A nanobody and its variants against a Microvirga DUF6894 protein

The starting design was a nanobody that rested all three of its binding loops, the CDRs, on a DUF6894 domain-containing protein from Microvirga.

Target sequence: MARYYFDIHDGAQSVRDDDGAEFDSLDAAVQAATRSAAEIGTIRLGRGDTRDVVIEVRDERSQRVCTVKASMDREREEYYRLSVVG

Starting nanobody: AVQLQASGGGFVQPGGSLRLSCAASGFTFSRYAMGWFRQAPGKEREFVSSISWNEDTTNYADSVKGRFTISRDNSKNTVYLQMNSLRAEDTATYYCAKLYSFADPSLVARWGQGTQVTVSS

Predicted structure:
């Protein structure tokens, strides 16, 4: 069990995590950070906001041990009306 | 320091209503999901409800759907739980929590102090 901290960077603001949570391993902490970043990104993508969500995982020594990035892309198929001669 | 202060508990008859409040300080409230949990004597703490940071998405335990409503006011750093049609089995200490995820209630960043709700004749 070790304590890890998730600092969130959402393109507009950075939020330092002063609480942290205990995890069985670094891998477990990274999986949790991944879920958190994906959740934030999904909500924002539903509003057309495609800015990246980055979570930096820190350990108890305040060392950055992993960076998780959720990248969102929204593509549209273009459909052209031929009522205007182009 | 992060503080989560729940209030509004009390004694109420079956069928009654209560509104719980949880005042938050010491963190960027509008960037975190929030949740309500409860613990009855001799039982494990259980999920009640959660709300996304932007108020768009809510989740409820099946046992409270249709009776409880979670809401938040980001301008007041407060999350609420409106409890209607209360039953004896709703008797518990209620806790608010700062969450890393609104969909996965195991990802709790910080527990608040509890407020007692007692539903009895």
């Amino acid at each position: 069990m070790a304590r890890y901290y998730f600092d969130i960077h959402d393109g507009a603001q950075s939020v330092r995590d002063d609480d942290g949570a205990e995890f069985d391993s670094l891998d477990a902490a990274v999986q949790a950070a991944t879920r958190s970043a994906a959740e934030i990104g999904t909500i924002r993508l539903g509003r057309g906001d495609t800015r990246d969500v980055v979570i930096e995982v820190r350990d108890e020594r305040s060392q950055r041990v992993c960076t998780v990035k959720a990248s969102m892309d929204r593509e549209r198929e273009e459909y052209y009306r031929l009522s205007v001669v182009g | 320091a992060v503080q989560l202060q729940a209030s509004g508990g009390g004694f109420v008859q079956p069928g009654g209503s209560l509104r719980l409040s949880c005042a938050a300080s010491g963190f960027t409230f509008s960037r975190y999901a929030m949740g309500w949990f409860r613990q009855a004597p001799g039982k494990e703490r259980e999920f009640v409800s959660s709300i996304s940071w932007n108020e768009d998405t809510t989740n409820y335990a099946d046992s409270v759907k249709g009776r409880f409503t979670i809401s938040r006011d980001n301008s007041k750093n407060t999350v609420y739980l409106q409890m209607n049609s209360l039953r004896a089995e709703d008797t518990a200490t209620y806790y608010c929590a700062k969450l890393y995820s609104f969909a996965d209630p195991s990802l709790v960043a910080r527990w608040g102090q509890g407020t007692q709700v007692t539903v009895s004749s």

All structures and binding effects here were computed with a model rather than measured. Residues are numbered sequentially along each chain, not by an antibody scheme.

CDR1 lay against the target loop carrying Asp10, Gln13 and Val15, while CDR2 met the helical residues Ile43, Arg44 and Arg47. CDR3 spanned the surface from the target's acidic loop residues Asp17 and Asp19 to its helical Arg35, Ser36 and Glu39. Each step edited the best nanobody so far, called the reference, and was compared with it.

With Asn54→Asp, predicted binding improved. In CDR2, Asn54 had only grazed the target's Ile43 and Arg47, whereas aspartate settled against both and formed a salt bridge with Arg47. These side chains are nearly the same size, so the gain probably came from placing a negative charge beside the arginine. This variant became the reference.

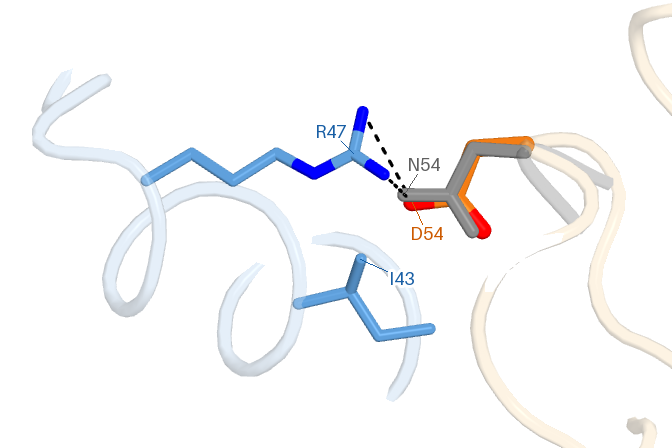
Asn54→Asp is shown with the old side chain in gray, the new one in orange, and target Ile43 and Arg47 in blue. Only one of the repeated predictions is pictured each time, with dashes for its possible hydrogen bonds; the discussion ignores those that don't recur across predictions.

Applied to the reference, Trp53→Tyr/Thr57→Ile/Phe102→Gly/Arg110→Tyr strongly disfavored modelled binding and was dropped. Trp53 had covered target Ile40 and Ile43, Phe102 had rested on target Glu39, and Arg110 had paired with target Asp19. The variant could not be placed reliably, so lost packing and charge pairing are only plausible explanations.

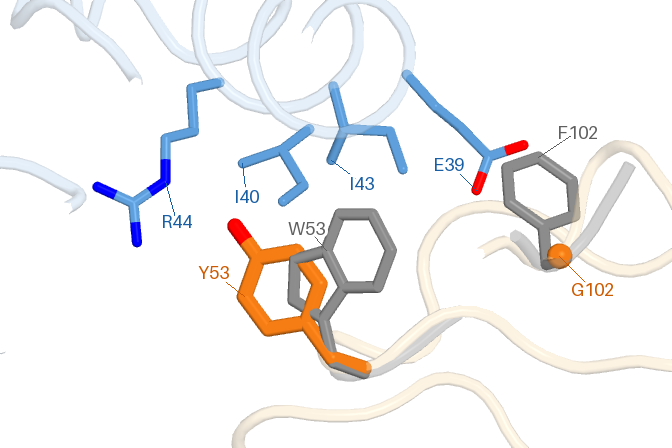
Trp53→Tyr/Phe102→Gly is laid onto the earlier pose near target Glu39, Ile40, Ile43 and Arg44.

Asp54→Pro/Asp104→Ser/Leu107→Thr/Val108→Tyr was unfavorable for predicted binding, and the reference stood. Proline lay against target Ile40 and Ile43, but binder positions 54 and 56 lost their salt bridges to target Arg47, which paired with binder Glu55 instead. Ser104 also gave up the salt bridge to target Arg35. Poorer charge pairing may have contributed, though this step isolated no single cause.

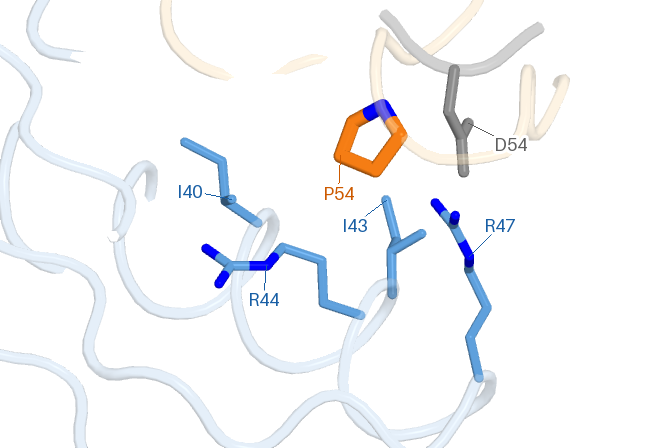
Asp54→Pro appears with target Ile40, Ile43, Arg44 and Arg47.

Ala109→Met in the binder was expected to lower affinity sharply and was discarded. This CDR3 alanine had sat just within reach of target Asp19 and Gly20, and methionine left no dependable model of the complex. There may have been too little room for a long side chain.

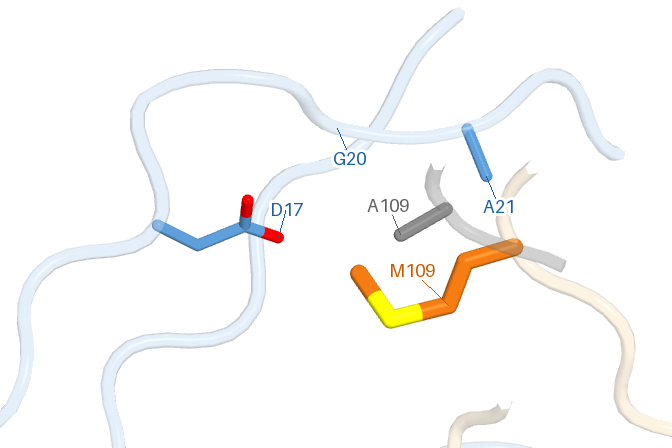
Ala109→Met appears near target Asp17, Gly20 and Ala21.

Between the reference and the Arg31→Lys/Asp56→Thr/Tyr100→Arg/Phe102→Leu variant, the better predicted binder was the reference, by far. The variant's placement was uncertain. Among the residues replaced, Tyr100 in CDR3 had been especially well connected: it lay against target Phe6, Asp17 and Gly20, hydrogen-bonded to Asp17 and the Gly20 backbone, and reached Ser36 through its own backbone. Arginine may have fitted that site poorly, but the other edits could also have mattered.

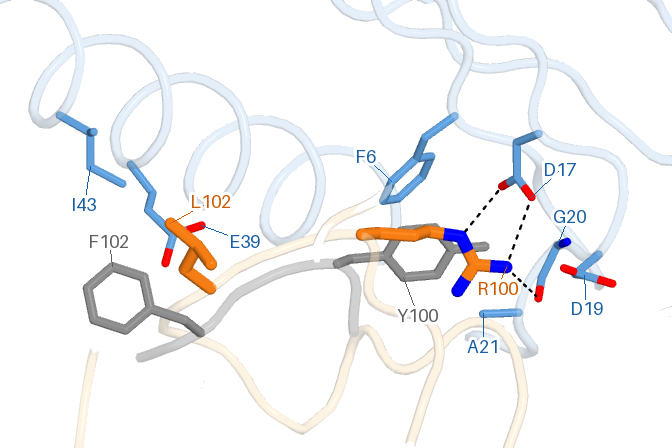
Tyr100→Arg/Phe102→Leu is shown with target residues including Phe6, Asp17, Glu39 and Ile43.

For the Trp53→Phe variant, the modelled interface bound better. Phenylalanine kept tryptophan's contacts with target Ile40 and Ile43 and added one with Arg44. The smaller ring probably sat more comfortably on this helical patch, where the carbon stem of arginine extends the nonpolar surface. The edit joined Asp54 in the reference.

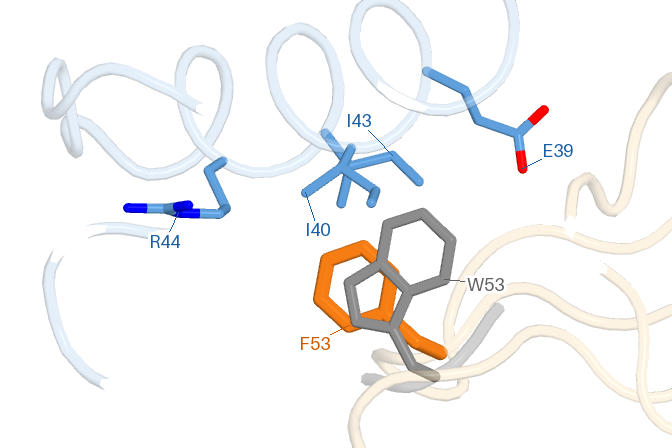
Trp53→Phe appears with target Glu39, Ile40, Ile43 and Arg44.

With Asp54→Ile, predicted binding weakened greatly, so aspartate stayed. Isoleucine still touched target Ile43 and Arg47 but could not form the salt bridge, and binder Tyr32 lost contact with target Ile8. Nonpolar packing apparently could not replace the charge.

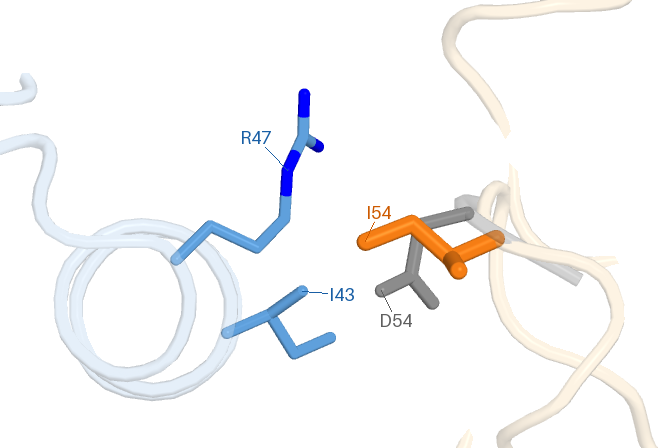
Asp54→Ile is shown beside target Ile43 and Arg47.

Applied alone to the reference, Arg110→Tyr strongly disfavored computed binding and was set aside. At the end of CDR3, arginine had leaned on target Asp19 and formed a salt bridge with it, whereas tyrosine hardly reached it. This acidic loop residue seemed to need a positive partner.

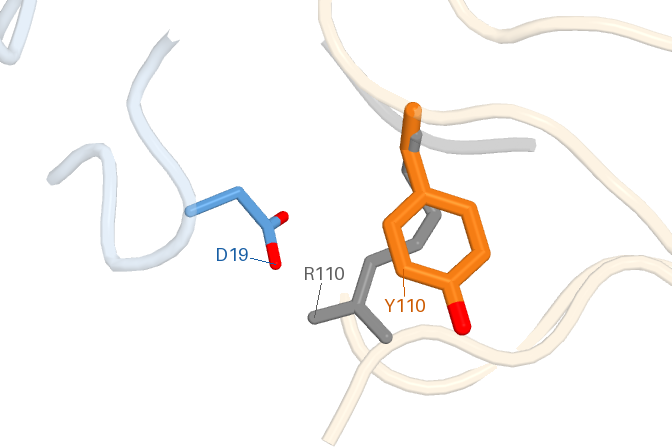
Arg110→Tyr is shown beside target Asp19.

Phe53→Pro/Asp54→Glu/Tyr100→Phe/Phe102→Lys was highly unfavorable for predicted binding and was not kept. The edits removed aromatic rings that had covered target Ile43, lengthened the acid facing target Arg47, and took away the hydroxyl of binder Tyr100. Without a trustworthy structure, their effects could not be traced.

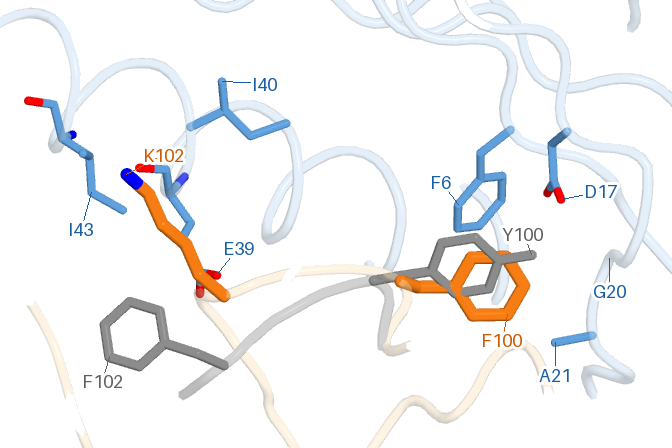
Tyr100→Phe/Phe102→Lys is laid onto the earlier pose near target Phe6, Asp17, Glu39 and Ile43.

Ser101→Asn was expected to lower affinity substantially, and serine remained. In CDR3, it had hydrogen-bonded to target Glu39. Asparagine lost that bond and pressed against target Arg35 and Ser36 instead, while binder Leu107 gained contact with target Phe23. The extra packing seemed a poor trade for a small, well-placed hydroxyl.

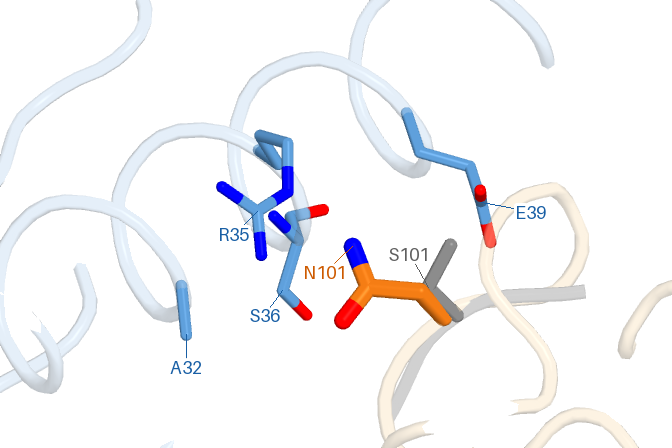
Ser101→Asn appears with target Ala32, Arg35, Ser36 and Glu39.

Of the reference and the Tyr100→His variant, the reference was much the better predicted binder. No reliable bound arrangement emerged for the variant. Histidine is aromatic and polar but shorter than tyrosine, and perhaps could not both cover target Phe6 and hydrogen-bond to Asp17 and Gly20.

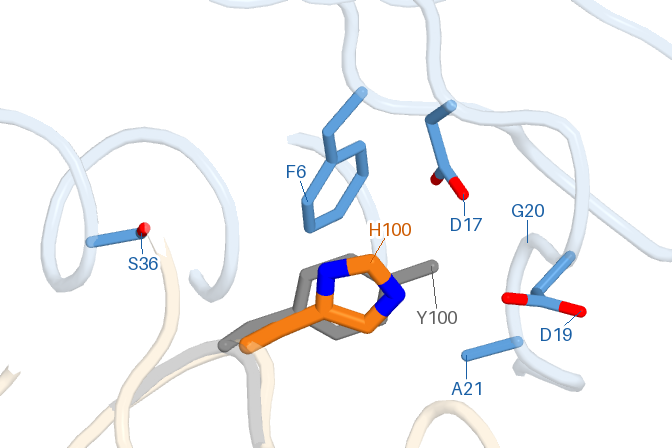
Tyr100→His is shown with target residues including Phe6, Asp17, Gly20 and Ser36.

For the Tyr100→Gly variant, computed binding was far worse, and tyrosine was retained. The complex again could not be modelled with confidence. Glycine could in principle keep the backbone hydrogen bond to target Ser36, so the result suggested that the side chain mattered, for its contacts or for restraining the loop.

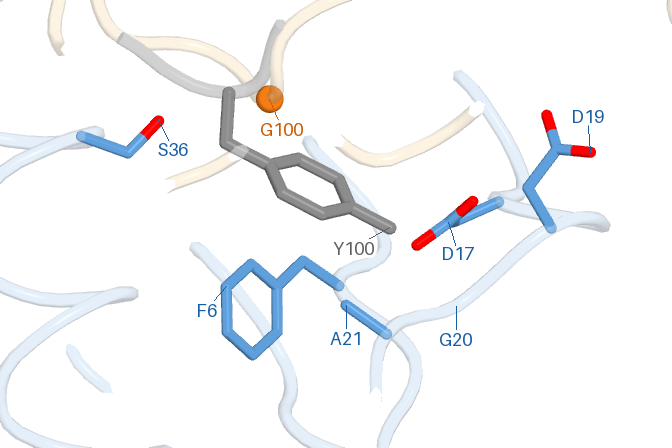
Tyr100→Gly is laid onto the earlier pose near target Phe6, Asp17, Gly20 and Ser36.

With Arg31→Leu/Asp56→Ser/Thr57→Ile/Ala103→Ser, predicted binding improved. In CDR1, Leu31 rested on target Gln13 and Val15, giving up arginine's salt bridge to Asp10 and hydrogen bond to Gln13. In CDR2, Ser56 surrendered a salt bridge to target Arg47, while Ile57 gained a steady contact with Ile43. In CDR3, Ser103 kept the backbone hydrogen bond to target Glu39 and added one from its hydroxyl. The new packing and hydrogen bonding may have outweighed the lost charge pairs, but the credit belonged to the set, which passed whole into the reference.

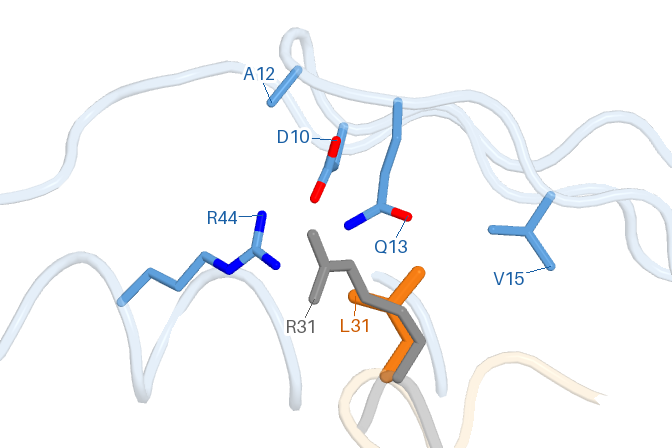
Arg31→Leu appears with target Asp10, Ala12, Gln13, Val15 and Arg44.

Applied to this reference, Ser101→Arg heavily disfavored modelled binding and was dropped. Arginine replaced the hydrogen bond to target Glu39 with a salt bridge, but binder Asp104 and Leu107 lost their packing against target Arg35 and Ala32, respectively. As with asparagine, a larger residue seemed to fit poorly against the helix, even with a complementary charge.

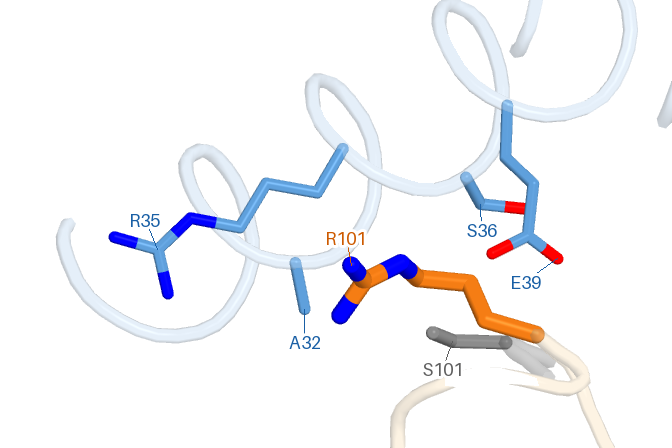
Ser101→Arg appears with target Ala32, Arg35, Ser36 and Glu39.

Ser103→Arg was unfavorable for predicted binding, so serine stayed. Arginine preserved the backbone hydrogen bond to target Glu39 and lay alongside that residue, but made no salt bridge to replace the hydroxyl's bond. That loss was the likely cost, since nearby opposite charges still need suitable geometry to pair.

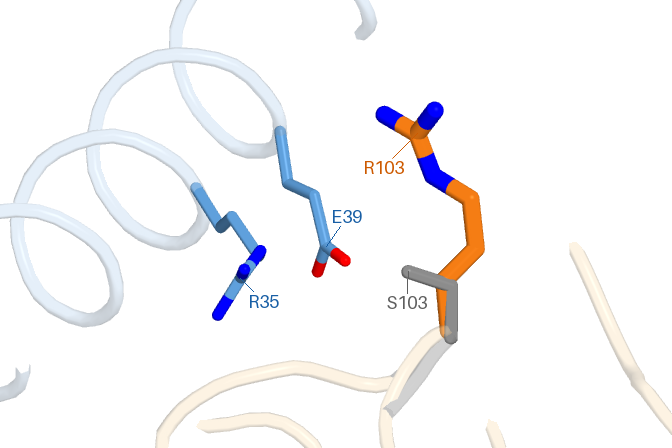
Ser103→Arg is shown beside target Arg35 and Glu39.

Tyr100→Ser was expected to reduce affinity greatly and was discarded. The variant had no convincing placement on the target. Serine retains a hydroxyl but holds it close to the backbone, presumably too far from target Asp17 and Gly20, and offers no ring to Phe6.

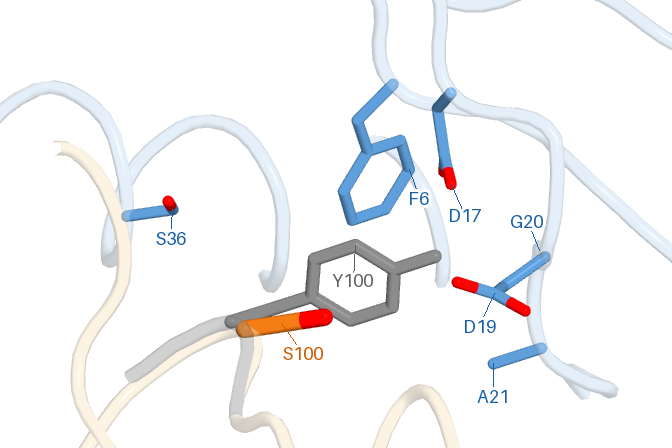
Tyr100→Ser is laid onto the earlier pose near target Phe6, Asp17, Gly20 and Ser36.

Between the reference and the Lys98→Arg/Tyr100→His/Ser101→Tyr/Ser103→Gln variant, predicted binding favored the reference by a wide margin. The edits changed a partner of target Asp19, enlarged the serines facing target Glu39, and left the bound structure uncertain. His100 had already fared badly alone and may have been enough to explain this step.

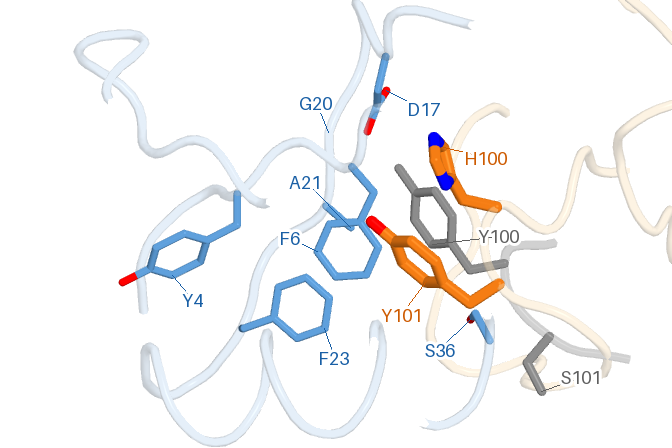
Tyr100→His/Ser101→Tyr is shown with target residues including Phe6, Asp17, Phe23 and Ser36.

For the Leu31→Arg/Ser103→Thr/Leu107→Ala/Arg110→Tyr variant, the modelled interface bound far worse, and the reference stood. Arg31 regained its salt bridge to target Asp10 but came near the like charge of target Arg44. Thr103 maintained hydrogen bonding to target Glu39, Ala107 lost the packing against target Phe23 and Ala32, and Tyr110 lost the salt bridge to target Asp19. That last edit had been costly alone, so this step said little about position 31.

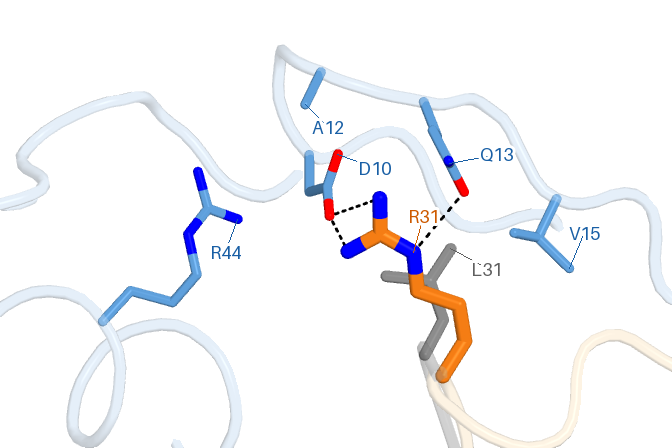
Leu31→Arg appears with target Asp10, Ala12, Gln13, Val15 and Arg44.

With Asp54→Trp, predicted binding weakened sharply, and aspartate was kept. Tryptophan covered target Ile43 and Arg47 without a salt bridge, while binder Val2 and Phe102 lost contact with target Asp19 and Ile43, respectively. As with isoleucine, bulk appeared to be no substitute for charge.

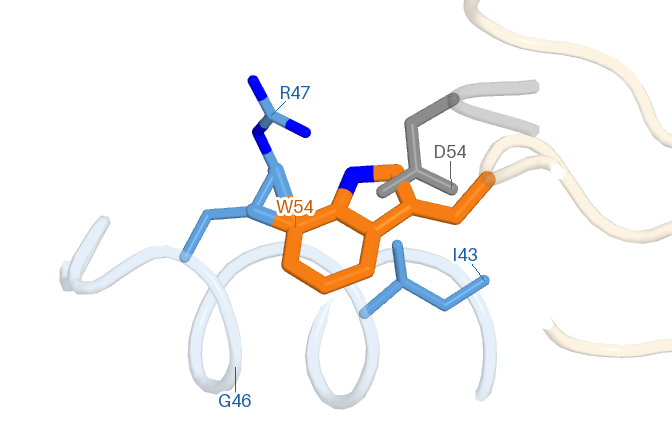
Asp54→Trp is shown beside target Ile43, Gly46 and Arg47.

The best design of the series carried Arg31→Leu/Trp53→Phe/Asn54→Asp/Asp56→Ser/Thr57→Ile/Ala103→Ser. It was predicted to bind far better than the start, with a confidently modelled interface.

Final nanobody: AVQLQASGGGFVQPGGSLRLSCAASGFTFSLYAMGWFRQAPGKEREFVSSISFDESITNYADSVKGRFTISRDNSKNTVYLQMNSLRAEDTATYYCAKLYSFSDPSLVARWGQGTQVTVSS

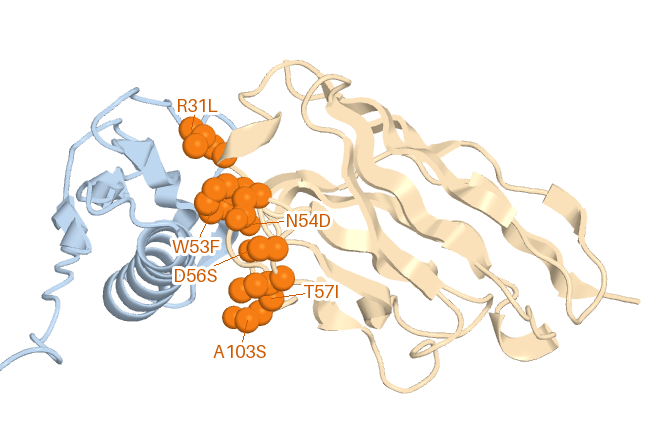
The final complex is shown with the target in pale blue, the binder in pale orange, and side chains that differ from the start as orange spheres.

The predictions favored a binder anchored through CDR3. Its Tyr100 supplied a ring and hydroxyl to target Phe6, Asp17 and Gly20, and every variant replacing it fared far worse. Positive side chains at binder positions 98 and 110 met target Asp19, although only 110 was tested alone. Small hydroxyl side chains at 101 and 103 suited target Glu39, with binder Phe102 and Leu107 providing nonpolar packing nearby. In CDR2, the predictions preferred phenylalanine at 53 against target Ile40, Ile43 and Arg44, and aspartate at 54 opposite Arg47. Binder Leu31, Ser56 and Ile57 were supported only as part of a group.

The predictions argued against trading the charges at binder positions 54 and 110 for uncharged bulk, shortening Tyr100, or putting large side chains at 101, 103 and 109. On this surface, they favored added packing when those salt bridges and the hydrogen bonds of CDR3 stayed in place.